Target: ester cyclase from Chloroflexota (the sequence may be one domain of it): MTTYIQLTQQLHNAFSNADYDAVLALVADDIETVSYSNGYQSKGKDGFRTFFMGFASAFPDITITHRNIIASGDWVAVEFGATGTNTGTLMTPNGAAPPTGRKVEFNVCEVHEWKDGKLTRLVNYQDAMSLMAQLGLLPQPAGL
Starting binder: MSKRERVLAHLIAHFFEVIPPKIPPEFAVKLGEAWVKMFEAGAKSEELKKKVEEAKRRLEELKRKVEEASQ

Computed backbone of the complex, before any changes:
């Protein structure tokens, strides 16, 4: 029987390989998605696709490396890094921004809830200030 | 198919589902326009070129919906 640690690894490996059919096969039809860095929430596979394609469209080479993974019952907490180069269009609060060309590293913790071999809830905690700084998108101090 | 081509193919195939909900309609149009430019630059196979033409049709549909909503 495949463990939820193994399924979490399969999910993120499929995402890193841009195998989105495999990603979507691992999630429940009514999956709940929560992203605290930008206040995004959704229910259903289409909303989950919106979430993960937000990263993949801006960083088409995005690749996840797991740092720590802890499971208890139906829950998995995974700490990971993700690297990518901003060669795609980025959505910012001010609208669509052209690619910066910068290479970045995401620092992320996700909490997953599994049921009957399917992911039913994904909560994403990302260090958004670090990401914005790496992209050169933080405001400069007044001294114009 | 390369990883970047798989990303492009998925974004093209799910064009409307990938647009973030609740963004201003004019930003949705600009995002779609930026994506079409990216598709044209990145689509190297005949399969992907066909998908780019589909994405262009979906972009025109989005523009029409935005125009209708602004009335």

Every structure and every change in binding described here is what a computational model predicts, not something anyone has observed.

### Round 1: positions 3 and 18

Two mutations arrive together in the binder's first helix: K to E at position 3 and V to S at position 18. K3 hydrogen-bonds to the backbone of the target's S16, D61 and I62 and to T63, while V18 rests against the target's R49 and M53. What's the verdict on the pair?

Unfavourable, with weaker predicted binding. The model finds no placement it trusts for this variant, so there are no new contacts to read. One likely factor is charge: E3 would bring a negative group near the target's D61. The pair can't be split, so S18 may share the blame. The starting design stays the incumbent.

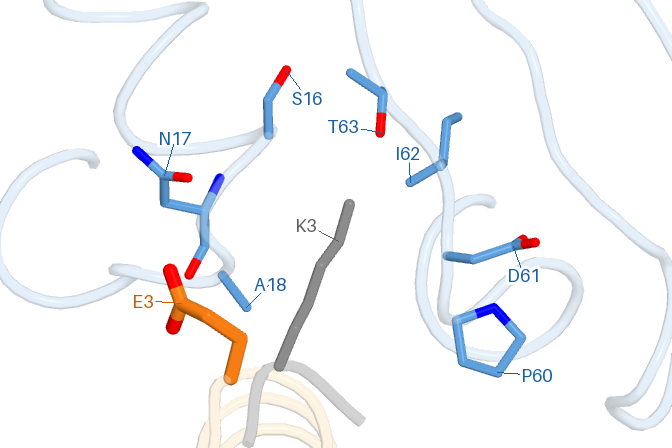
K3E laid onto the earlier design's pose, with the old side chain in gray, the new one in orange and target residues including S16, D61, I62 and T63 in blue. Here and below, any dashes link polar atoms that lie close in one sampled model; only those that persist from model to model count as bonds in the text.

### Round 2: position 34

A34 sits in the second helix, its small side chain against the target's T89. The mutation is A to L at position 34. Would it be possible for you to tell me how binding shifts, if at all, with this variant?

It is predicted to shift downward. Again the modelled pose is too uncertain to give contacts. Leucine is much bulkier than alanine, so crowding beside T89 is a reasonable guess. The incumbent keeps A34.

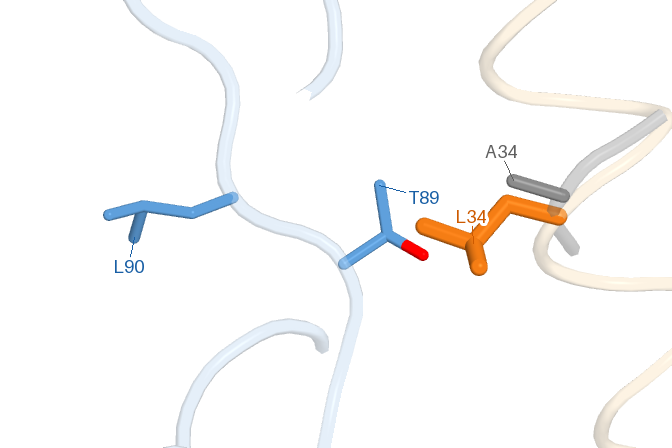
A34L laid onto the earlier design's pose, near the target's T89 and L90.

### Round 3: positions 27 and 38

Both mutations fall in the second helix: F to Y at position 27 and M to D at position 38. F27 lies against the target's G95; M38 makes only slight contact with S57 and G88. True or false: relative to the incumbent, the pair would favor binding to the target?

True, by the model's prediction. Y27 now reaches N94 as well as G95, and D38 hydrogen-bonds to T89, both side chain and backbone. R6 loses its contact with A18. Swapping a greasy side chain for one that can hydrogen-bond to T89 probably helps, though this round can't divide the credit. Y27 and D38 both carry forward.

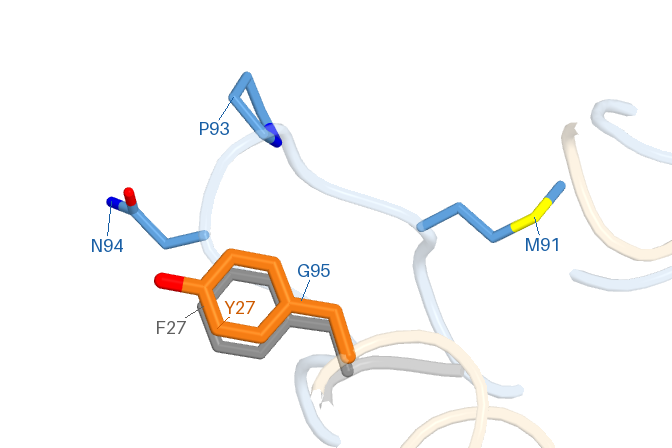
F27Y beside the target's N94 and G95.

### Round 4: position 27

Y27, now touching the target's N94 and G95, is changed from Y to L at position 27. What's the verdict?

Unfavourable, with much weaker predicted binding. No dependable pose comes back. Leucine is greasy but has no aromatic ring, and the ring may be what this spot needs. Y27 stays.

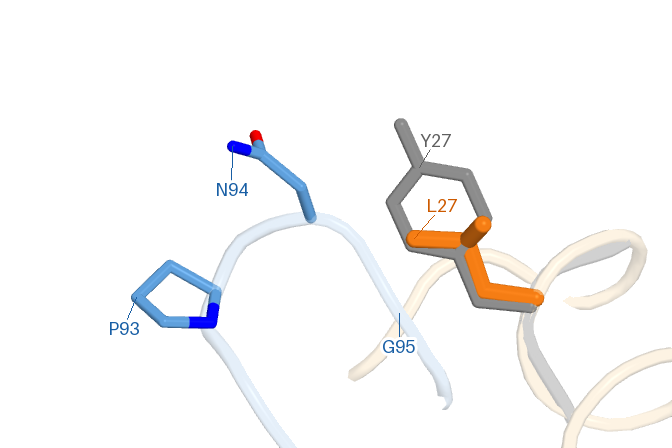
Y27L near the target's N94 and G95.

### Round 5: position 14

H14, in the first helix, both hydrogen-bonds to the target's R49 and lies against it. The mutation is H to F at position 14. Would it be possible for you to tell me how binding shifts, if at all?

It shifts sharply downward, the model predicts, and the pose is left unresolved. Phenylalanine keeps an aromatic ring but can't hydrogen-bond through its side chain, which probably costs the link to R49. The incumbent holds on to H14.

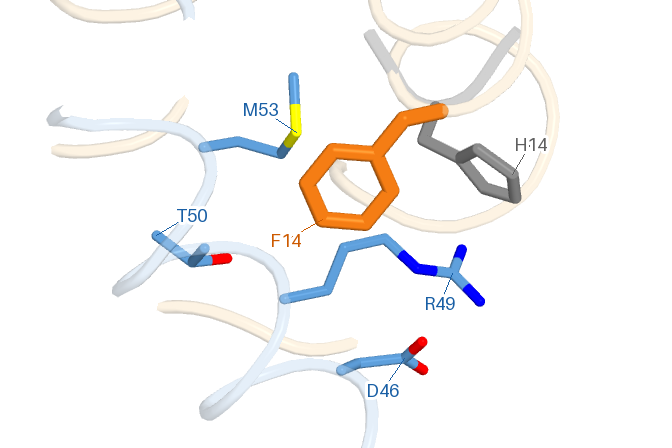
H14F among the target's D46, R49, T50 and M53.

### Round 6: positions 18 and 38

Here V to A at position 18 is paired with D to A at position 38. V18 covers the target's R49 and M53; D38 hydrogen-bonds to T89. True or false: relative to the incumbent, the pair would favor binding?

False; it is predicted to disfavor binding. A18 makes only slight contact with T50, A38 has no lasting contact with the target, and R4 loses its hydrogen bond to T87. Alanine is smaller than valine and can't replace aspartate's hydrogen bonds, so either change could contribute. V18 and D38 remain.

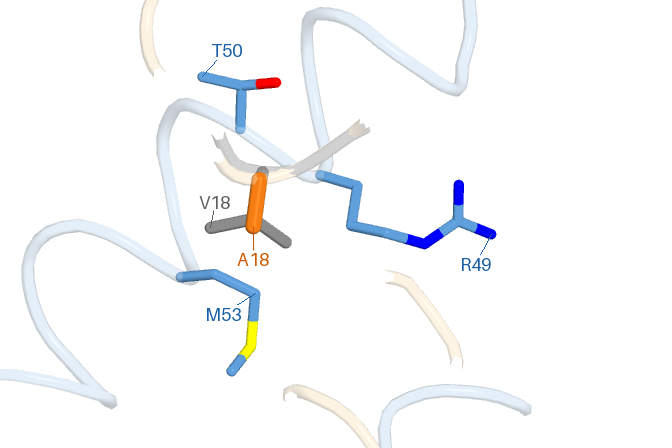
V18A near the target's R49, T50 and M53.

### Round 7: position 31

L31, in the second helix, lies against the target's M91 and A96. The mutation is L to Q at position 31. What's the verdict?

Unfavourable, with weaker predicted binding. Q31 still touches M91 but loses A96. A polar side chain is probably a poor match for these two nonpolar neighbors. L31 stays in the incumbent.

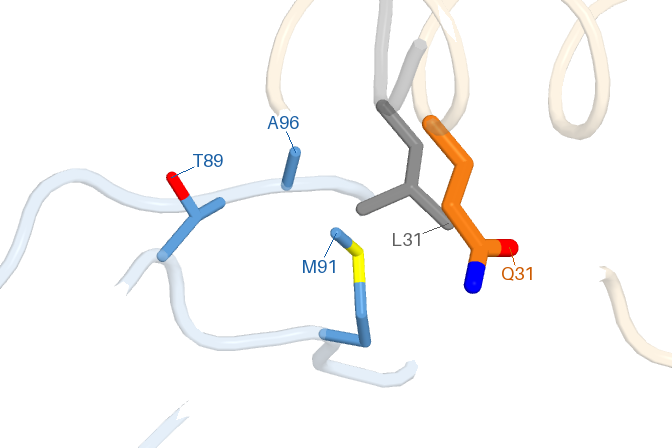
L31Q near the target's T89, M91 and A96.

### Round 8: position 17

E17, near the end of the first helix, looks awkward: its negative charge sits close to the target's D46, also negative. Yet it touches D46, and its backbone hydrogen-bonds to T50. The mutation is E to W at position 17. Would it be possible for you to tell me how binding shifts, if at all?

It shifts downward by a large margin in the model's prediction. Removing the like charge doesn't rescue anything, and with no reliable pose the contacts can't say why. Tryptophan's bulk is one possible cause. E17 is kept.

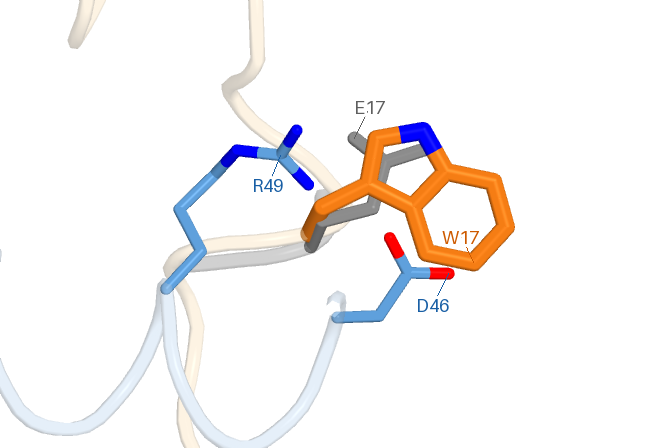
E17W near the target's D46 and R49.

### Round 9: position 8

L8, in the first helix, has no lasting contact with the target. The mutation is L to Y at position 8. True or false: relative to the incumbent, it would favor binding?

True, as modelled. Y8 now rests against the target's P60. R4 joins it there, giving up its hydrogen bond to T87, and H14 gains contact and a hydrogen bond with T50. In exchange, H10 loses its hydrogen bond to R49, and E17 its backbone hydrogen bond to T50. An aromatic ring against proline is a favorable pairing, and that probably helps. Y8 joins the incumbent.

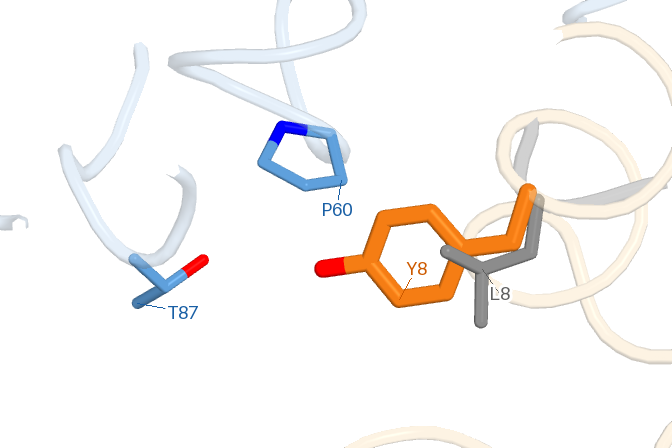
L8Y near the target's P60 and T87.

### Round 10: position 8

Y8, resting against the target's P60, is changed from Y to K at position 8. What's the verdict?

Unfavourable, with far weaker predicted binding. K8 has no lasting contact with the target. H10 regains its hydrogen bond to R49 and E17 its backbone bond to T50, but H14 loses T50. Lysine has no aromatic ring to set against P60, a likely part of the cost. Y8 stays.

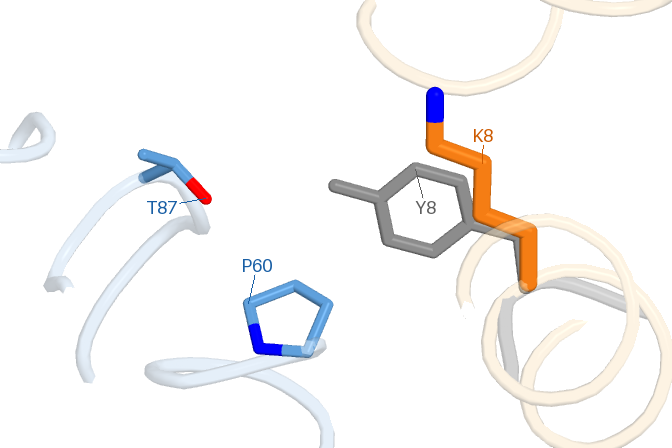
Y8K near the target's P60 and T87.

### Round 11: positions 8 and 27

Two mutations come together: Y to L at position 8 and Y to M at position 27. Y8 touches the target's P60, and Y27 now lies against G95 and A96. Would it be possible for you to tell me how binding shifts, if at all?

It is expected to shift downward. L8 loses P60; M27 keeps G95 and trades A96 for M91. Hydrogen bonds from R4 to T87 and from H10 to R49 return, without making up the difference. Both mutations remove an aromatic ring, which may be the shared weakness, but their effects can't be separated. The incumbent is unchanged.

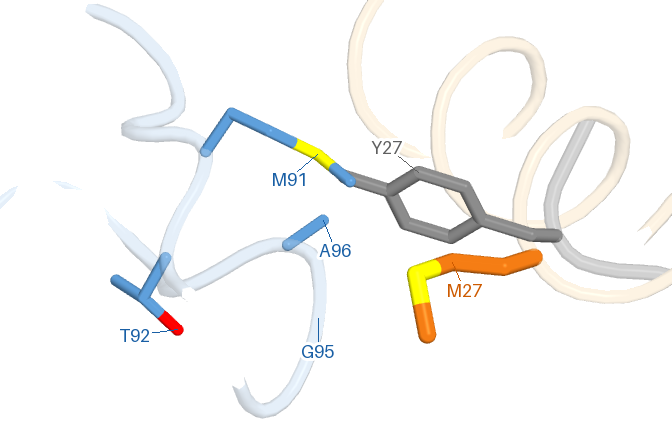
Y27M among the target's M91, T92, G95 and A96.

### Round 12: position 11

L11, in the first helix, sits against the target's M53 and S57. The mutation is L to E at position 11. True or false: relative to the incumbent, it would favor binding?

False; it is predicted to disfavor binding strongly. The model offers no trustworthy pose. A charged side chain facing greasy M53 is the likely problem. L11 remains.

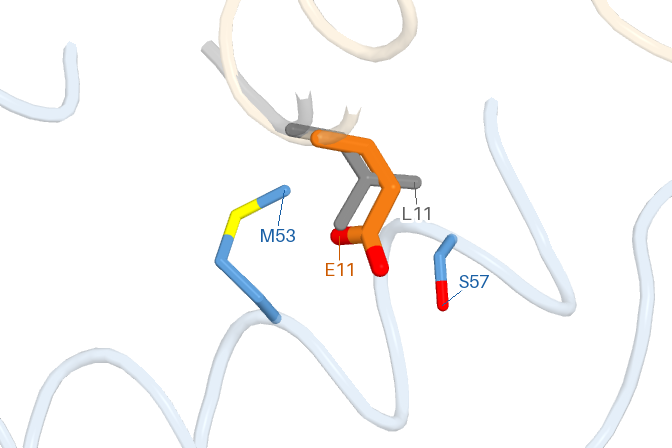
L11E near the target's M53 and S57.

### Round 13: positions 10 and 11

H to F at position 10 is combined with L to D at position 11. H10 lies against the target's Y20, R49 and M53; its neighbor L11 covers M53 and S57. What's the verdict?

Unfavourable, with much weaker predicted binding and no settled pose. D11 again puts a negative charge by M53, which probably hurts. What F10 does on its own can't be told from this pair. H10 and L11 both stay.

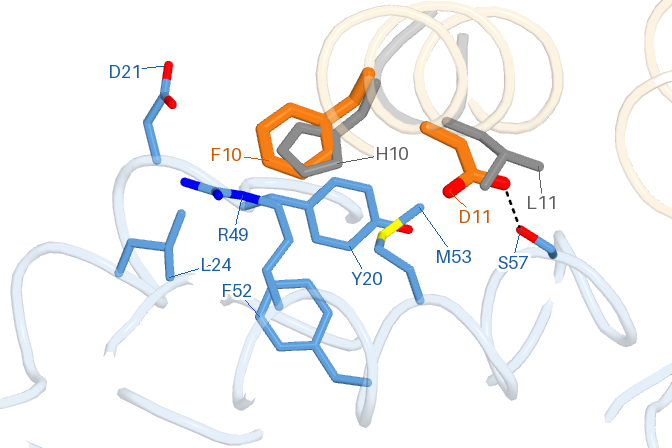
H10F and L11D near target residues including Y20, R49, M53 and S57.

### Round 14: position 4

R4, near the start of the first helix, rests against the target's P60. The mutation is R to F at position 4. Would it be possible for you to tell me how binding shifts, if at all?

It shifts far downward, according to the model. Oddly, F4 still touches P60, so that contact doesn't explain the drop. H14 does lose T50, and E17 is again close to D46. The loss of arginine's positive charge may matter, but that is only a guess. R4 stays.

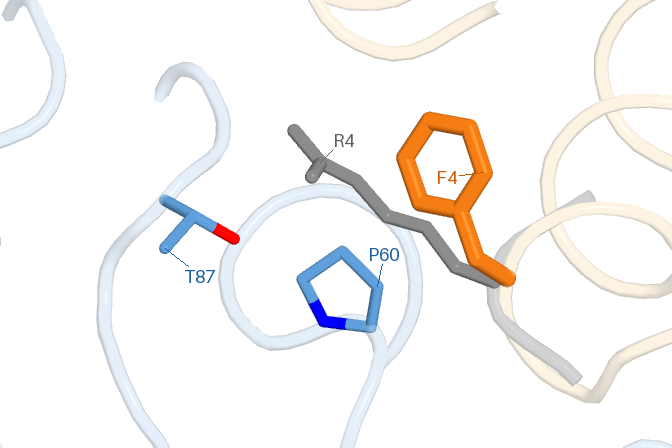
R4F near the target's P60 and T87.

### Round 15: positions 11 and 31

Leucine gives way to phenylalanine twice: L to F at position 11 and L to F at position 31. L11 touches the target's M53 and S57, L31 touches M91. True or false: relative to the incumbent, the pair would favor binding?

False; the prediction is weaker binding. Yet F11 keeps both its contacts, and F31 adds G95 and A96 to M91. H14 loses T50, but the contacts as a whole don't account for the result. Both leucines are retained.

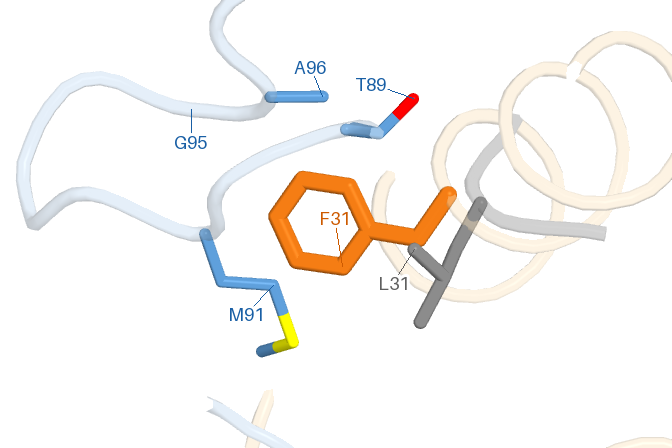
L31F among the target's T89, M91, G95 and A96.

### Round 16: position 27

The mutation is Y to F at position 27, which removes only the hydroxyl from a ring lying against the target's G95 and A96. What's the verdict?

Neutral. Predicted binding is about the same. F27 keeps G95 but not A96, and hydrogen bonds elsewhere are both gained and lost. The ring seems to matter more here than the hydroxyl. With no gain to take, the incumbent keeps Y27.

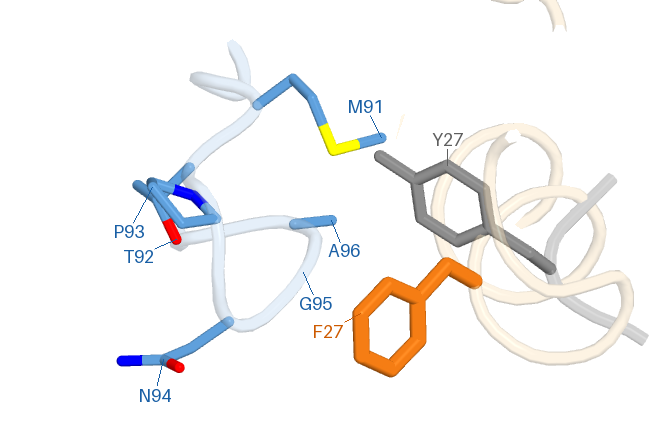
Y27F near target residues including N94, G95 and A96.

### Round 17: positions 8 and 11

Y to M at position 8 is joined by L to F at position 11. Y8 touches the target's P60; L11 touches M53 and S57. Would it be possible for you to tell me how binding shifts, if at all?

It shifts downward, and the predicted loss is large. M8 has no lasting contact with the target, while F11 keeps both of its own. Losing the aromatic ring at P60 is a likely contributor, though F11 can't be cleared. Y8 and L11 stay.

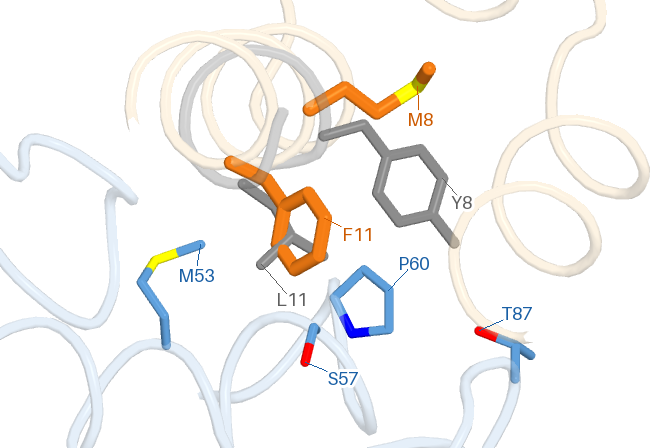
Y8M and L11F near the target's M53, S57, P60 and T87.

### Round 18: position 10

H10 lies against the target's Y20, R49 and M53, with no hydrogen bond to R49 in the incumbent. The mutation is H to Y at position 10. True or false: relative to the incumbent, it would favor binding?

True, the model predicts. Y10 keeps all three contacts and adds a hydrogen bond to R49. E17's backbone bonds to T50 again, and V18 covers R49 and M53, while H14 loses T50 and L11 loses S57. Tyrosine offers both a ring and a hydroxyl, which probably suits this mixed patch. Y10 is carried forward.

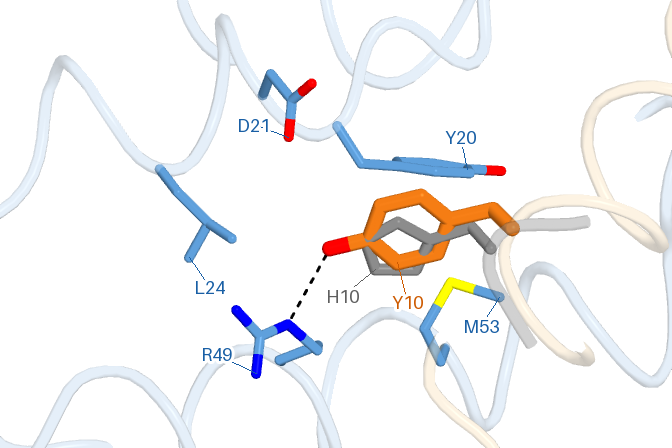
H10Y near target residues including Y20, R49 and M53.

### What this target wants from a binder

The last incumbent is the overall best, carrying L8Y, H10Y, F27Y and M38D, and its predicted binding is far stronger than the starting design's: MSKRERVYAYLIAHFFEVIPPKIPPEYAVKLGEAWVKDFEAGAKSEELKKKVEEAKRRLEELKRKVEEASQ

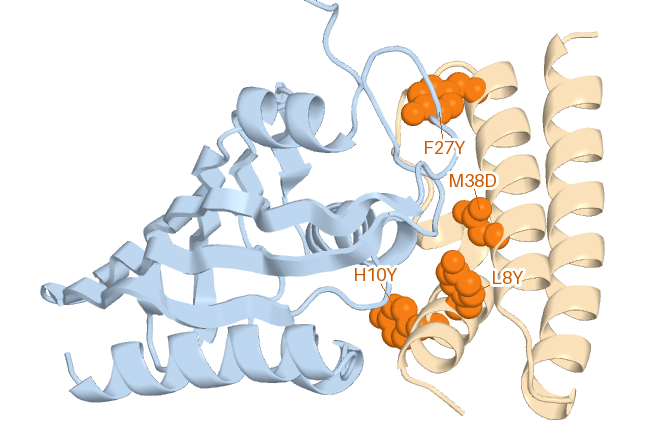
The whole final complex, with the target in pale blue, the binder in pale orange and the side chains that differ from the start as orange spheres.

The predictions favor a first helix that meets the target with aromatic, greasy and polar side chains, each in its place. Position 8 wants an aromatic ring against P60; lysine there costs a lot, and leucine and methionine do poorly in pairs. Position 10 favors tyrosine, beside Y20, R49 and M53. Position 11 wants a greasy side chain against M53 and S57, and acids there should be avoided; phenylalanine is doubtful, having been tried only in losing pairs. Keep R4, H14 and E17, since the one replacement tried at each is predicted to be very costly. K3 and V18 look worth keeping, though they were changed only in pairs.

On the second helix, position 27 wants an aromatic ring by G95, with or without the hydroxyl. Position 31 favors leucine near M91 over polar glutamine, and position 34 favors small alanine beside T89. Aspartate at position 38 looks useful for its hydrogen bonds to T89, but it was gained and removed only alongside other mutations, so its own share remains uncertain.